The binder covered a surface of a cupredoxin domain-containing protein from Betaproteobacteria that was made mostly of loops, with a few strand residues alongside. The binder was an antibody Fv, comprising the variable domains of a heavy chain (HC) and a light chain (LC).

Target sequence: MIMQRIHAFLVPLLLTASLAVANGPAATAGPAVEVLIEEYKFKPADLKIKAGTTVKWVNKERRTSHSVLFTGPGGFESARFFPDESYSRKFDKPGIYPYTCGPHPEMLGKIEVVD

Starting design: VH: QVQLVQSGAEVKKPGSSVKVSCKASGGTLSNGYIGWVRQAPGQGLEWVGSVITALGITNYARKFQGRVTITADKSSNIAYMELTSLRFEDTAVYYCARKGLEPRESSDDDQGYEKDVWGQGTTVTVSS VL: QSALTQPPSASGSPGQSVTISCTGTYNNGEQFDFESWYQQHAGKVPKLMIFEGMLADSGVPDRFSGSKSGNTASLTVSGLQAEDEADYYCSSRLPGKRVYVFGGGTKLTVL

Backbone model:
Amino acid sequence: MIMQRIHAFLVPLLLTASLAVANGPAATAGPAVEVLIEEYKFKPADLKIKAGTTVKWVNKERRTSHSVLFTGPGGFESARFFPDESYSRKFDKPGIYPYTCGPHPEMLGKIEVVD
Amino acid sequence: QVQLVQSGAEVKKPGSSVKVSCKASGGTLSNGYIGWVRQAPGQGLEWVGSVITALGITNYARKFQGRVTITADKSSNIAYMELTSLRFEDTAVYYCARKGLEPRESSDDDQGYEKDVWGQGTTVTVSS
Amino acid sequence: QSALTQPPSASGSPGQSVTISCTGTYNNGEQFDFESWYQQHAGKVPKLMIFEGMLADSGVPDRFSGSKSGNTASLTVSGLQAEDEADYYCSSRLPGKRVYVFGGGTKLTVL
């Protein structure tokens, strides 16, 4: 009595990362600058950039997710990003932009944008 | 290790104000978050507001907006909560609390968070 | 009235598992994080048990666990013990803000 092996092919669930198509070709004028997150700190905490610069926050923790939360005019909170993930934002408008991590309000940061 | 010691119990008349203090010891308030939570007799926890001490940023629950002022004096290491126009329903125990950050003091230093730290509570009684 | 709704009570016998729910009612397309669960014994200050889905501090027994799905978070206490009799509160930031809210609390009775 020969039992046929049934090969169940598990179709891998492709988590389609929605590649957010950028809204048209925005000219990126400034260089990208990194802010590292480790030991529950933004490094550097105070960052001065030219208008048009993209800032990239890179999570270097072992386990903890973070976000960036701006509460001034036009304020927002990024999605959570986990270890080795990152979040990027372009700053076009001069000004002072203090922020924290959402879940960790003791984690302080500031972006100063100049012309 | 940070400890939070609050001022003593207060009995107040309706329409008056109360200012509760919260002194940190074994650490500093300079780069901290201090939250204020109250609990009326037989009731649940209610968030009042907070201060991010380094930035001086305060946030208040909508219900207390206009009646509460939260401050921190970094030089004395004391946070304050002042509640004005007191009503009978403001009778409660008022707690200050500091949210913990994950320490790097052990071999498992990235695995957990520091304990939250709570003051012992300050009973405010509003009666005529 | 809290934006986070908990059952007012829960009960179980020693050794059983009990689950306490916390449901967010503020939802303009944003999702509550359900950041924290607190335990409070009668006459004591609150104690953080769960933060960001993980045990707070190494002193919290691993029979406590937190989970969430949609706008509902759950605290589960397995292997229930007499000392688990307490009030339990969920807590979250309001979406995109530094404003916090507690659930109404659940009195857990160990039978």
């Amino acid at each position: 009595m020969i039992m046929q092996r049934i090969h169940a092919f598990l179709v891998p669930l492709l988590l389609t990362a929605s590649l957010a198509v950028a809204n048209g070709p925005a000219a990126t004028a400034g260089p990208a600058v990194e802010v590292l997150i480790e030991e529950y700190k933004f490094k550097p905490a105070d960052l001065k950039i030219k208008a048009g610069t993209t800032v990239k926050w890179v999570n270097k923790e072992r386990r903890t997710s973070h976000s960036v939360l701006f509460t001034g005019p036009g304020g927002f909170e990024s999605a959570r990003f986990f270890p080795d993930e990152s979040y990027s934002r372009k700053f076009d408008k001069p000004g002072i932009y203090p922020y924290t991590c959402g879940p960790h309000p003791e984690m302080l940061g500031k972006i100063e944008v100049v012309d | 290790q940070v400890q939070l010691v609050q001022s003593g119990a207060e009995v107040k008349k309706p329409g008056s104000s109360v200012k509760v203090s919260c002194k940190a010891s074994g650490g500093t308030l300079s780069n901290g978050y201090i939250g204020w939570v109250r609990q009326a007799p037989g009731q649940g926890l209610e968030w009042v507001g907070s201060v991010i001490t380094a930035l001086g940023i305060t946030n208040y629950a909508r219900k207390f907006q206009g009646r509460v002022t939260i401050t921190a004096d970094k030089s004395s290491n004391i946070a304050y909560m002042e509640l004005t126009s007191l009503r009978f329903e403001d009778t409660a125990v008022y707690y200050c609390a500091r949210k913990g950050l994950e320490p790097r003091e052990s071999s498992d230093d990235d695995q957990g968070y520091e304990k939250d730290v709570w003051g012992q509570g300050t009973t405010v009684t509003v009666s005529s | 009235q809290s934006a986070l709704t908990q059952p007012p009570s829960a009960s179980g016998s020693p050794g059983q598992s009990v689950t306490i729910s916390c449901t967010g009612t503020y939802n303009n397309g944003e999702q509550f994080d359900f950041e924290s669960w607190y335990q409070q014994h009668a006459g004591k200050v609150p104690k953080l048990m769960i933060f960001e889905g993980m045990l707070a501090d190494s002193g919290v027994p691993d029979r406590f666990s937190g989970s969430k799905s949609g706008n509902t978070a759950s605290l589960t206490v397995s292997g229930l013990q007499a000392e688990d009799e307490a009030d339990y509160y969920c807590s979250s930031r309001l979406p995109g803000k530094r404003v916090y809210v507690f659930g109404g609390g659940t009195k857990l009775t160990v039978l």

Residues were numbered sequentially along each chain, and those without an HC or LC prefix belong to the target. All structures and changes in binding came from a model's prediction of the interface, and none was measured. Each candidate was built from and compared with the baseline, the best design up to that point.

At the start, HC Y33, HC I52, LC F51 and LC R93 lay against the target loop running from G102 to E106, and HC L101 rested on Y40 and E106. LC D33, LC E35 and LC E52 formed salt bridges with R80, LC R93 formed one with E77, and LC R98 reached L69, T71 and T100.

## Candidate 1: HC G100A

Introducing HC G100A left predicted affinity about the same, and the baseline stood. The CDR-H3 glycine had only grazed E106, and in a shifted pose the alanine found no steady partner, so the added methyl group apparently contributed little.

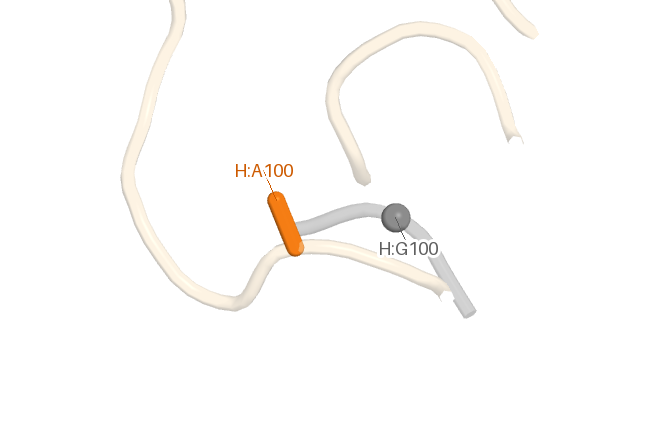
HC G100A is shown with the old side chain in gray and the new in orange, with no target residue (blue in close-ups) near enough to be drawn. Dashes in these pictures mark polar contacts in a single prediction; the text counts only contacts that most of the models share.

## Candidate 2: LC F51W and E52I

The variant carrying LC F51W and LC E52I had far lower predicted affinity than the baseline. The framework phenylalanine had lain against H104, and the CDR-L2 glutamate had paired with R80. The variant could not be placed reliably on the target. A bulkier ring or the lost charge could each have been responsible.

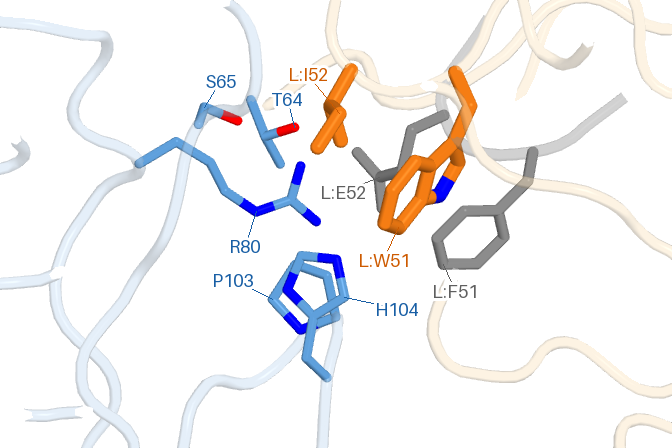
LC F51W and LC E52I are shown with target T64, S65, R80, P103 and H104.

## Candidate 3: HC D110G and G112P

With HC D110G and HC G112P in place, modelled binding fell. In CDR-H3, the aspartate had merely brushed R63 and the glycine had held no stable contact. The variant's pose was uncertain, and these sparse contacts did not explain the loss, although exchanges involving glycine and proline may have altered the loop's shape.

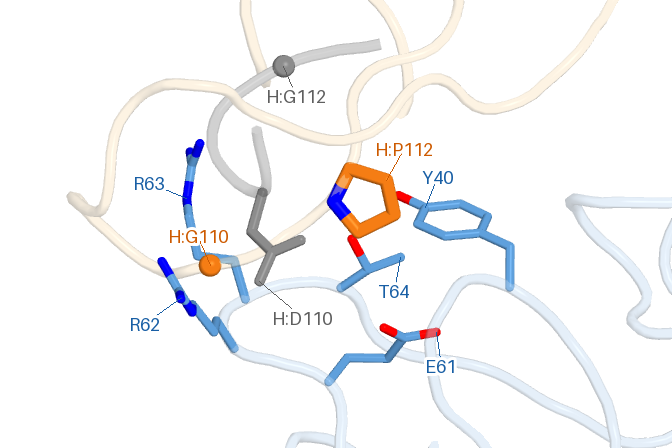
HC D110G and HC G112P are laid onto the baseline pose beside target Y40 and E61 to T64.

## Candidate 4: LC P95I

For LC P95I, the predicted result was a large gain in binding, and this candidate became the baseline. The CDR-L3 proline had made no lasting contact, and the isoleucine only skimmed E77. However, the pose shifted and HC D110 gained a hydrogen bond to T64. Removing proline's backbone constraint may have let the Fv settle more favorably.

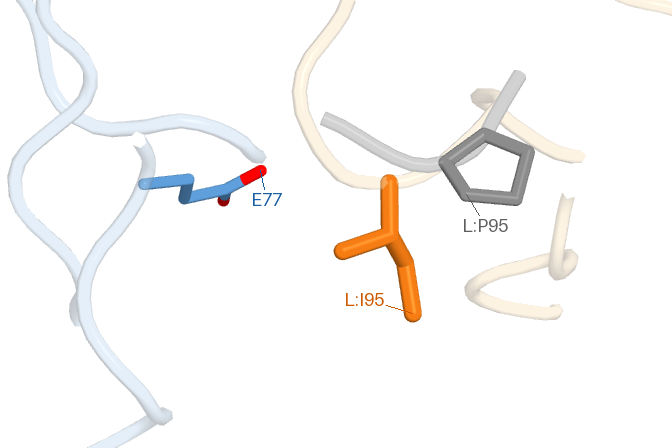
LC P95I is shown with target E77.

## Candidate 5: HC D110K and LC R93L

Computed affinity after HC D110K and LC R93L stood far below that of the baseline. The aspartate had rested against R63 and hydrogen-bonded to T64, while the CDR-L3 arginine had bridged to E77 and bonded to the G102 backbone. No dependable pose emerged. Lysine brought positive charge toward an arginine-bearing loop and leucine could make neither polar interaction, so either may have hurt.

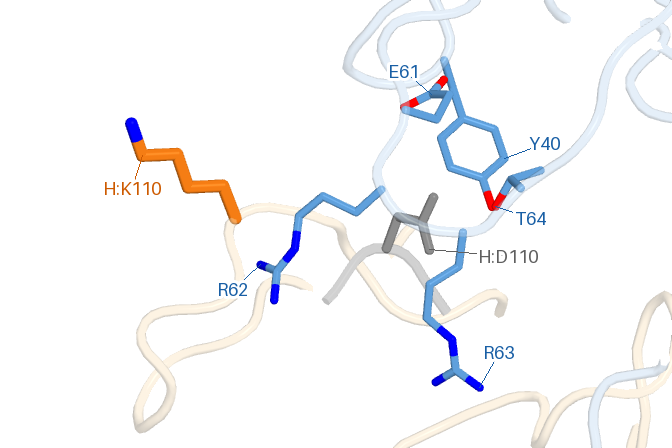
HC D110K is laid onto the baseline pose beside target Y40 and E61 to T64.

## Candidate 6: LC E35L and G53L

Once LC E35L and LC G53L were in the sequence, expected affinity was essentially unchanged, and neither was kept. In this baseline the CDR-L1 glutamate no longer paired with R80 and only grazed P103, while the CDR-L2 glycine brushed M3. Neither leucine engaged the target steadily, suggesting that both positions were peripheral. New contacts from HC D110 to R62 and from LC R98 to the L69 backbone brought no net gain.

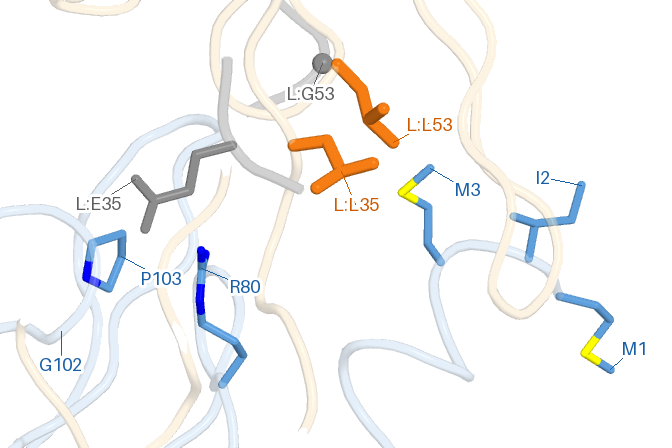
LC E35L and LC G53L are shown with target M1 to M3, R80, G102 and P103.

## Candidate 7: LC F51Y and G96N

Introducing LC F51Y and LC G96N sharply lowered predicted affinity. The tyrosine scarcely reached H104, against which phenylalanine had packed. In CDR-L3, asparagine preserved glycine's backbone hydrogen bond to E77 and also bonded to that residue's backbone. The pose moved, bringing LC R93 against P103 and breaking the bond between HC D110 and T64. Poorer ring packing was a plausible cause, but the substitutions were not tested separately.

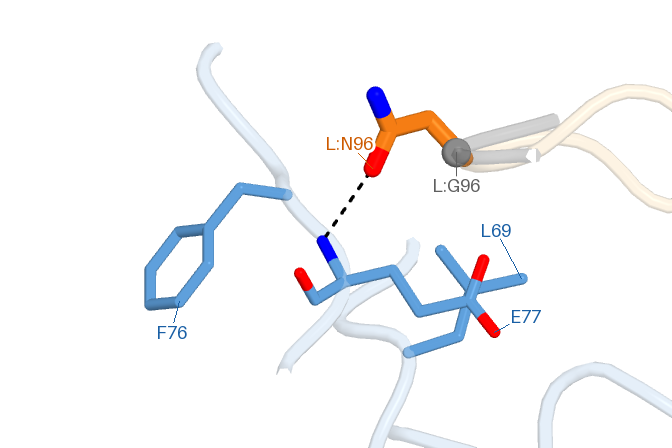
LC G96N is shown with target L69, F76 and E77.

## Candidate 8: LC R93K

In the LC R93K variant, modelled affinity decreased greatly relative to the baseline. Lysine retained the E77 salt bridge and the packing against G102, but lost the hydrogen bond to the G102 backbone. The pose shifted, and HC D110 lost its bond to T64. Charge alone thus seemed insufficient, probably because arginine's broad guanidinium group could bond to both partners at once.

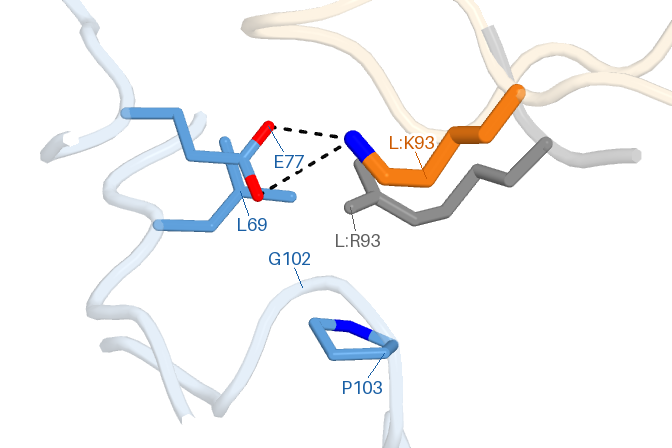
LC R93K is shown with target L69, E77, G102 and P103.

## Candidate 9: LC R93P

With LC R93P in place, predicted binding fell steeply, and no trustworthy pose was found. Proline could supply neither the salt bridge to E77 nor the hydrogen bond to G102, and it may also have distorted CDR-L3.

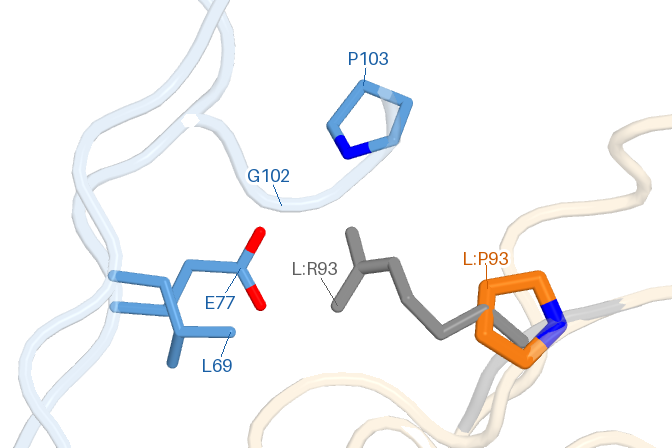
LC R93P is laid onto the baseline pose beside target L69, E77, G102 and P103.

## Candidate 10: LC R98H

For LC R98H, the computed result was near parity with the baseline, which was retained. The CDR-L3 arginine had lain against L69 and hydrogen-bonded to T71 and T100. Histidine gave up T71 but kept the others, bonded to the G102 backbone and packed against G102 and P105. Elsewhere, LC R93 met P103 and HC D110 lost its bond to T64. These exchanges appeared to balance.

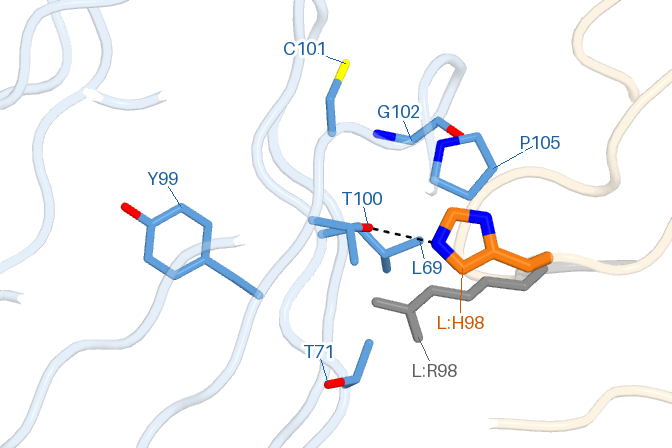
LC R98H is shown with target L69, T71, Y99 to G102 and P105.

## Candidate 11: LC F51L

Predicted affinity after LC F51L stood below that of the baseline. Leucine did not maintain phenylalanine's contact with H104, suggesting that a flat aromatic ring suited the histidine better. As the pose shifted, LC R93 left the like charge of R80 and met P103, while HC D110 again lost its bond to T64.

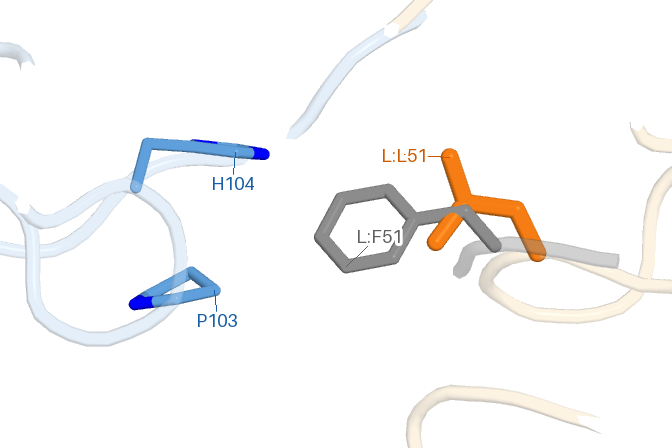
LC F51L is shown with target P103 and H104.

## Candidate 12: HC Y33F and L101V

Once HC Y33F and HC L101V were present, expected affinity was higher, and both entered the baseline. In CDR-H1, phenylalanine lay against P105 as tyrosine had. In CDR-H3, the smaller valine kept leucine's contact with Y40 but gave up E106 and M107. HC Q111 now hydrogen-bonded to E61 and packed against R62, while the bond from HC D110 to T64 disappeared. The gain may have reflected this rearrangement of CDR-H3, though neither substitution could be credited alone.

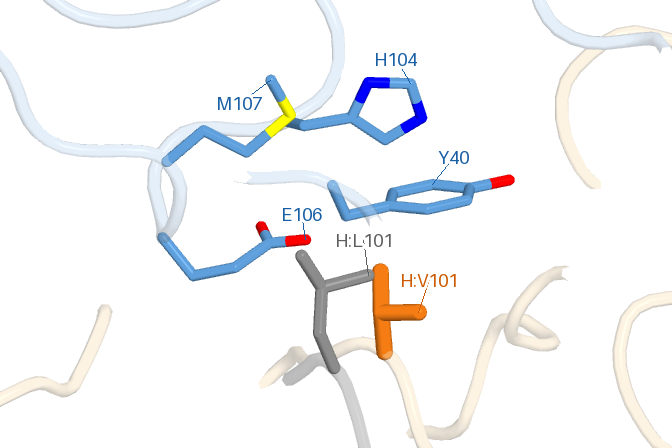
HC L101V is shown with target Y40, H104, E106 and M107.

## Candidate 13: LC Y100R

Introducing LC Y100R lowered modelled affinity. The CDR-L3 tyrosine had only brushed P105, and arginine found no steady partner. The shifted pose added packing against R63, T71 and P103, but removed hydrogen bonds from HC Q111 to E61 and from LC R98 to the C101 and G102 backbone. The tyrosine may therefore have helped position the surrounding loops.

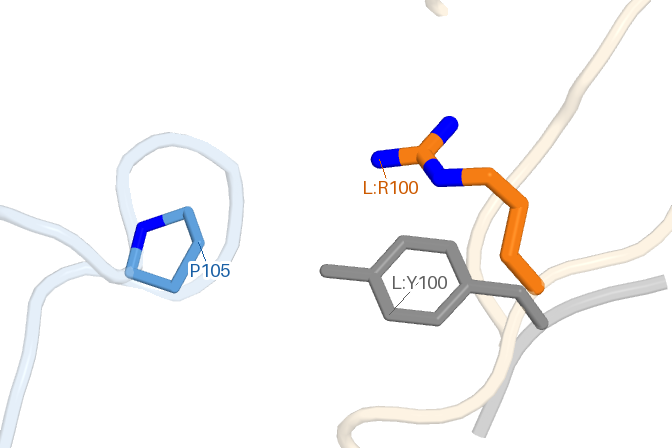
LC Y100R is shown with target P105.

## Candidate 14: HC I52V

The HC I52V variant roughly matched the baseline in predicted affinity and was not adopted. The CDR-H2 isoleucine had lightly touched T100, P105 and L108, and valine still grazed the latter two. Such marginal packing seemed to tolerate a shorter side chain, even though HC Q111 lost its bond to E61.

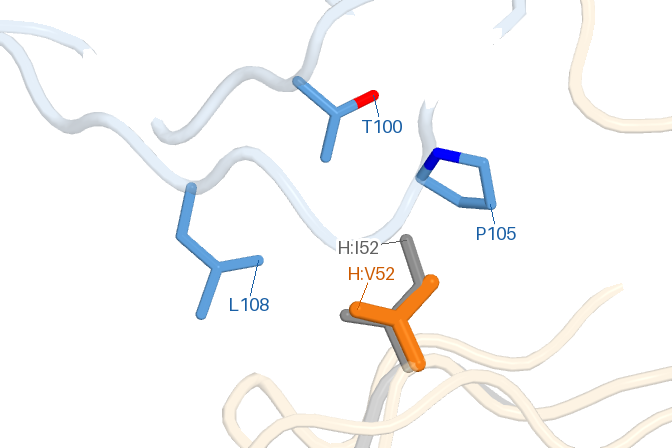
HC I52V is shown with target T100, P105 and L108.

## The final design and the target's preferences

Candidate 12 was the best design overall. It carried LC P95I, HC Y33F and HC L101V, had a confidently modelled interface, and was predicted to bind far better than the start.

Final design: VH: QVQLVQSGAEVKKPGSSVKVSCKASGGTLSNGFIGWVRQAPGQGLEWVGSVITALGITNYARKFQGRVTITADKSSNIAYMELTSLRFEDTAVYYCARKGVEPRESSDDDQGYEKDVWGQGTTVTVSS VL: QSALTQPPSASGSPGQSVTISCTGTYNNGEQFDFESWYQQHAGKVPKLMIFEGMLADSGVPDRFSGSKSGNTASLTVSGLQAEDEADYYCSSRLIGKRVYVFGGGTKLTVL

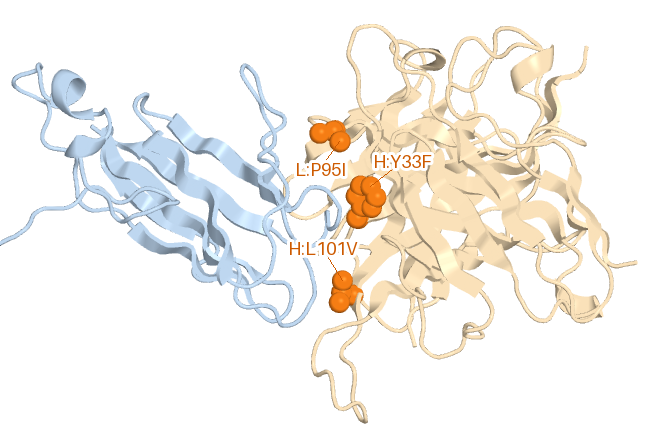
The final complex is shown with the target in pale blue, the binder in pale orange and the side chains that differ from the start as orange spheres.

The predictions favored a binder that held the target's G102 to P105 stretch while pairing with charges around it. The clearest preferences were arginine at LC 93, linking E77 to the G102 backbone, phenylalanine at LC 51 against H104, and isoleucine over proline at LC 95. Phenylalanine at HC 33 on P105 and valine at HC 101 on Y40 were favored as a pair. Acidic side chains met the target's arginines, with LC D33 and LC E52 at R80, HC D109 at R63 and HC D110 at R62, although none was tested alone.

LC 98 accepted either arginine or histidine as a hydrogen-bonding partner for T100, and the marginal positions HC 52, HC 100, LC 35 and LC 53 tolerated the substitutions tried. The predictions argued against replacing LC R93, even with lysine, exchanging LC F51, or placing arginine at LC 100.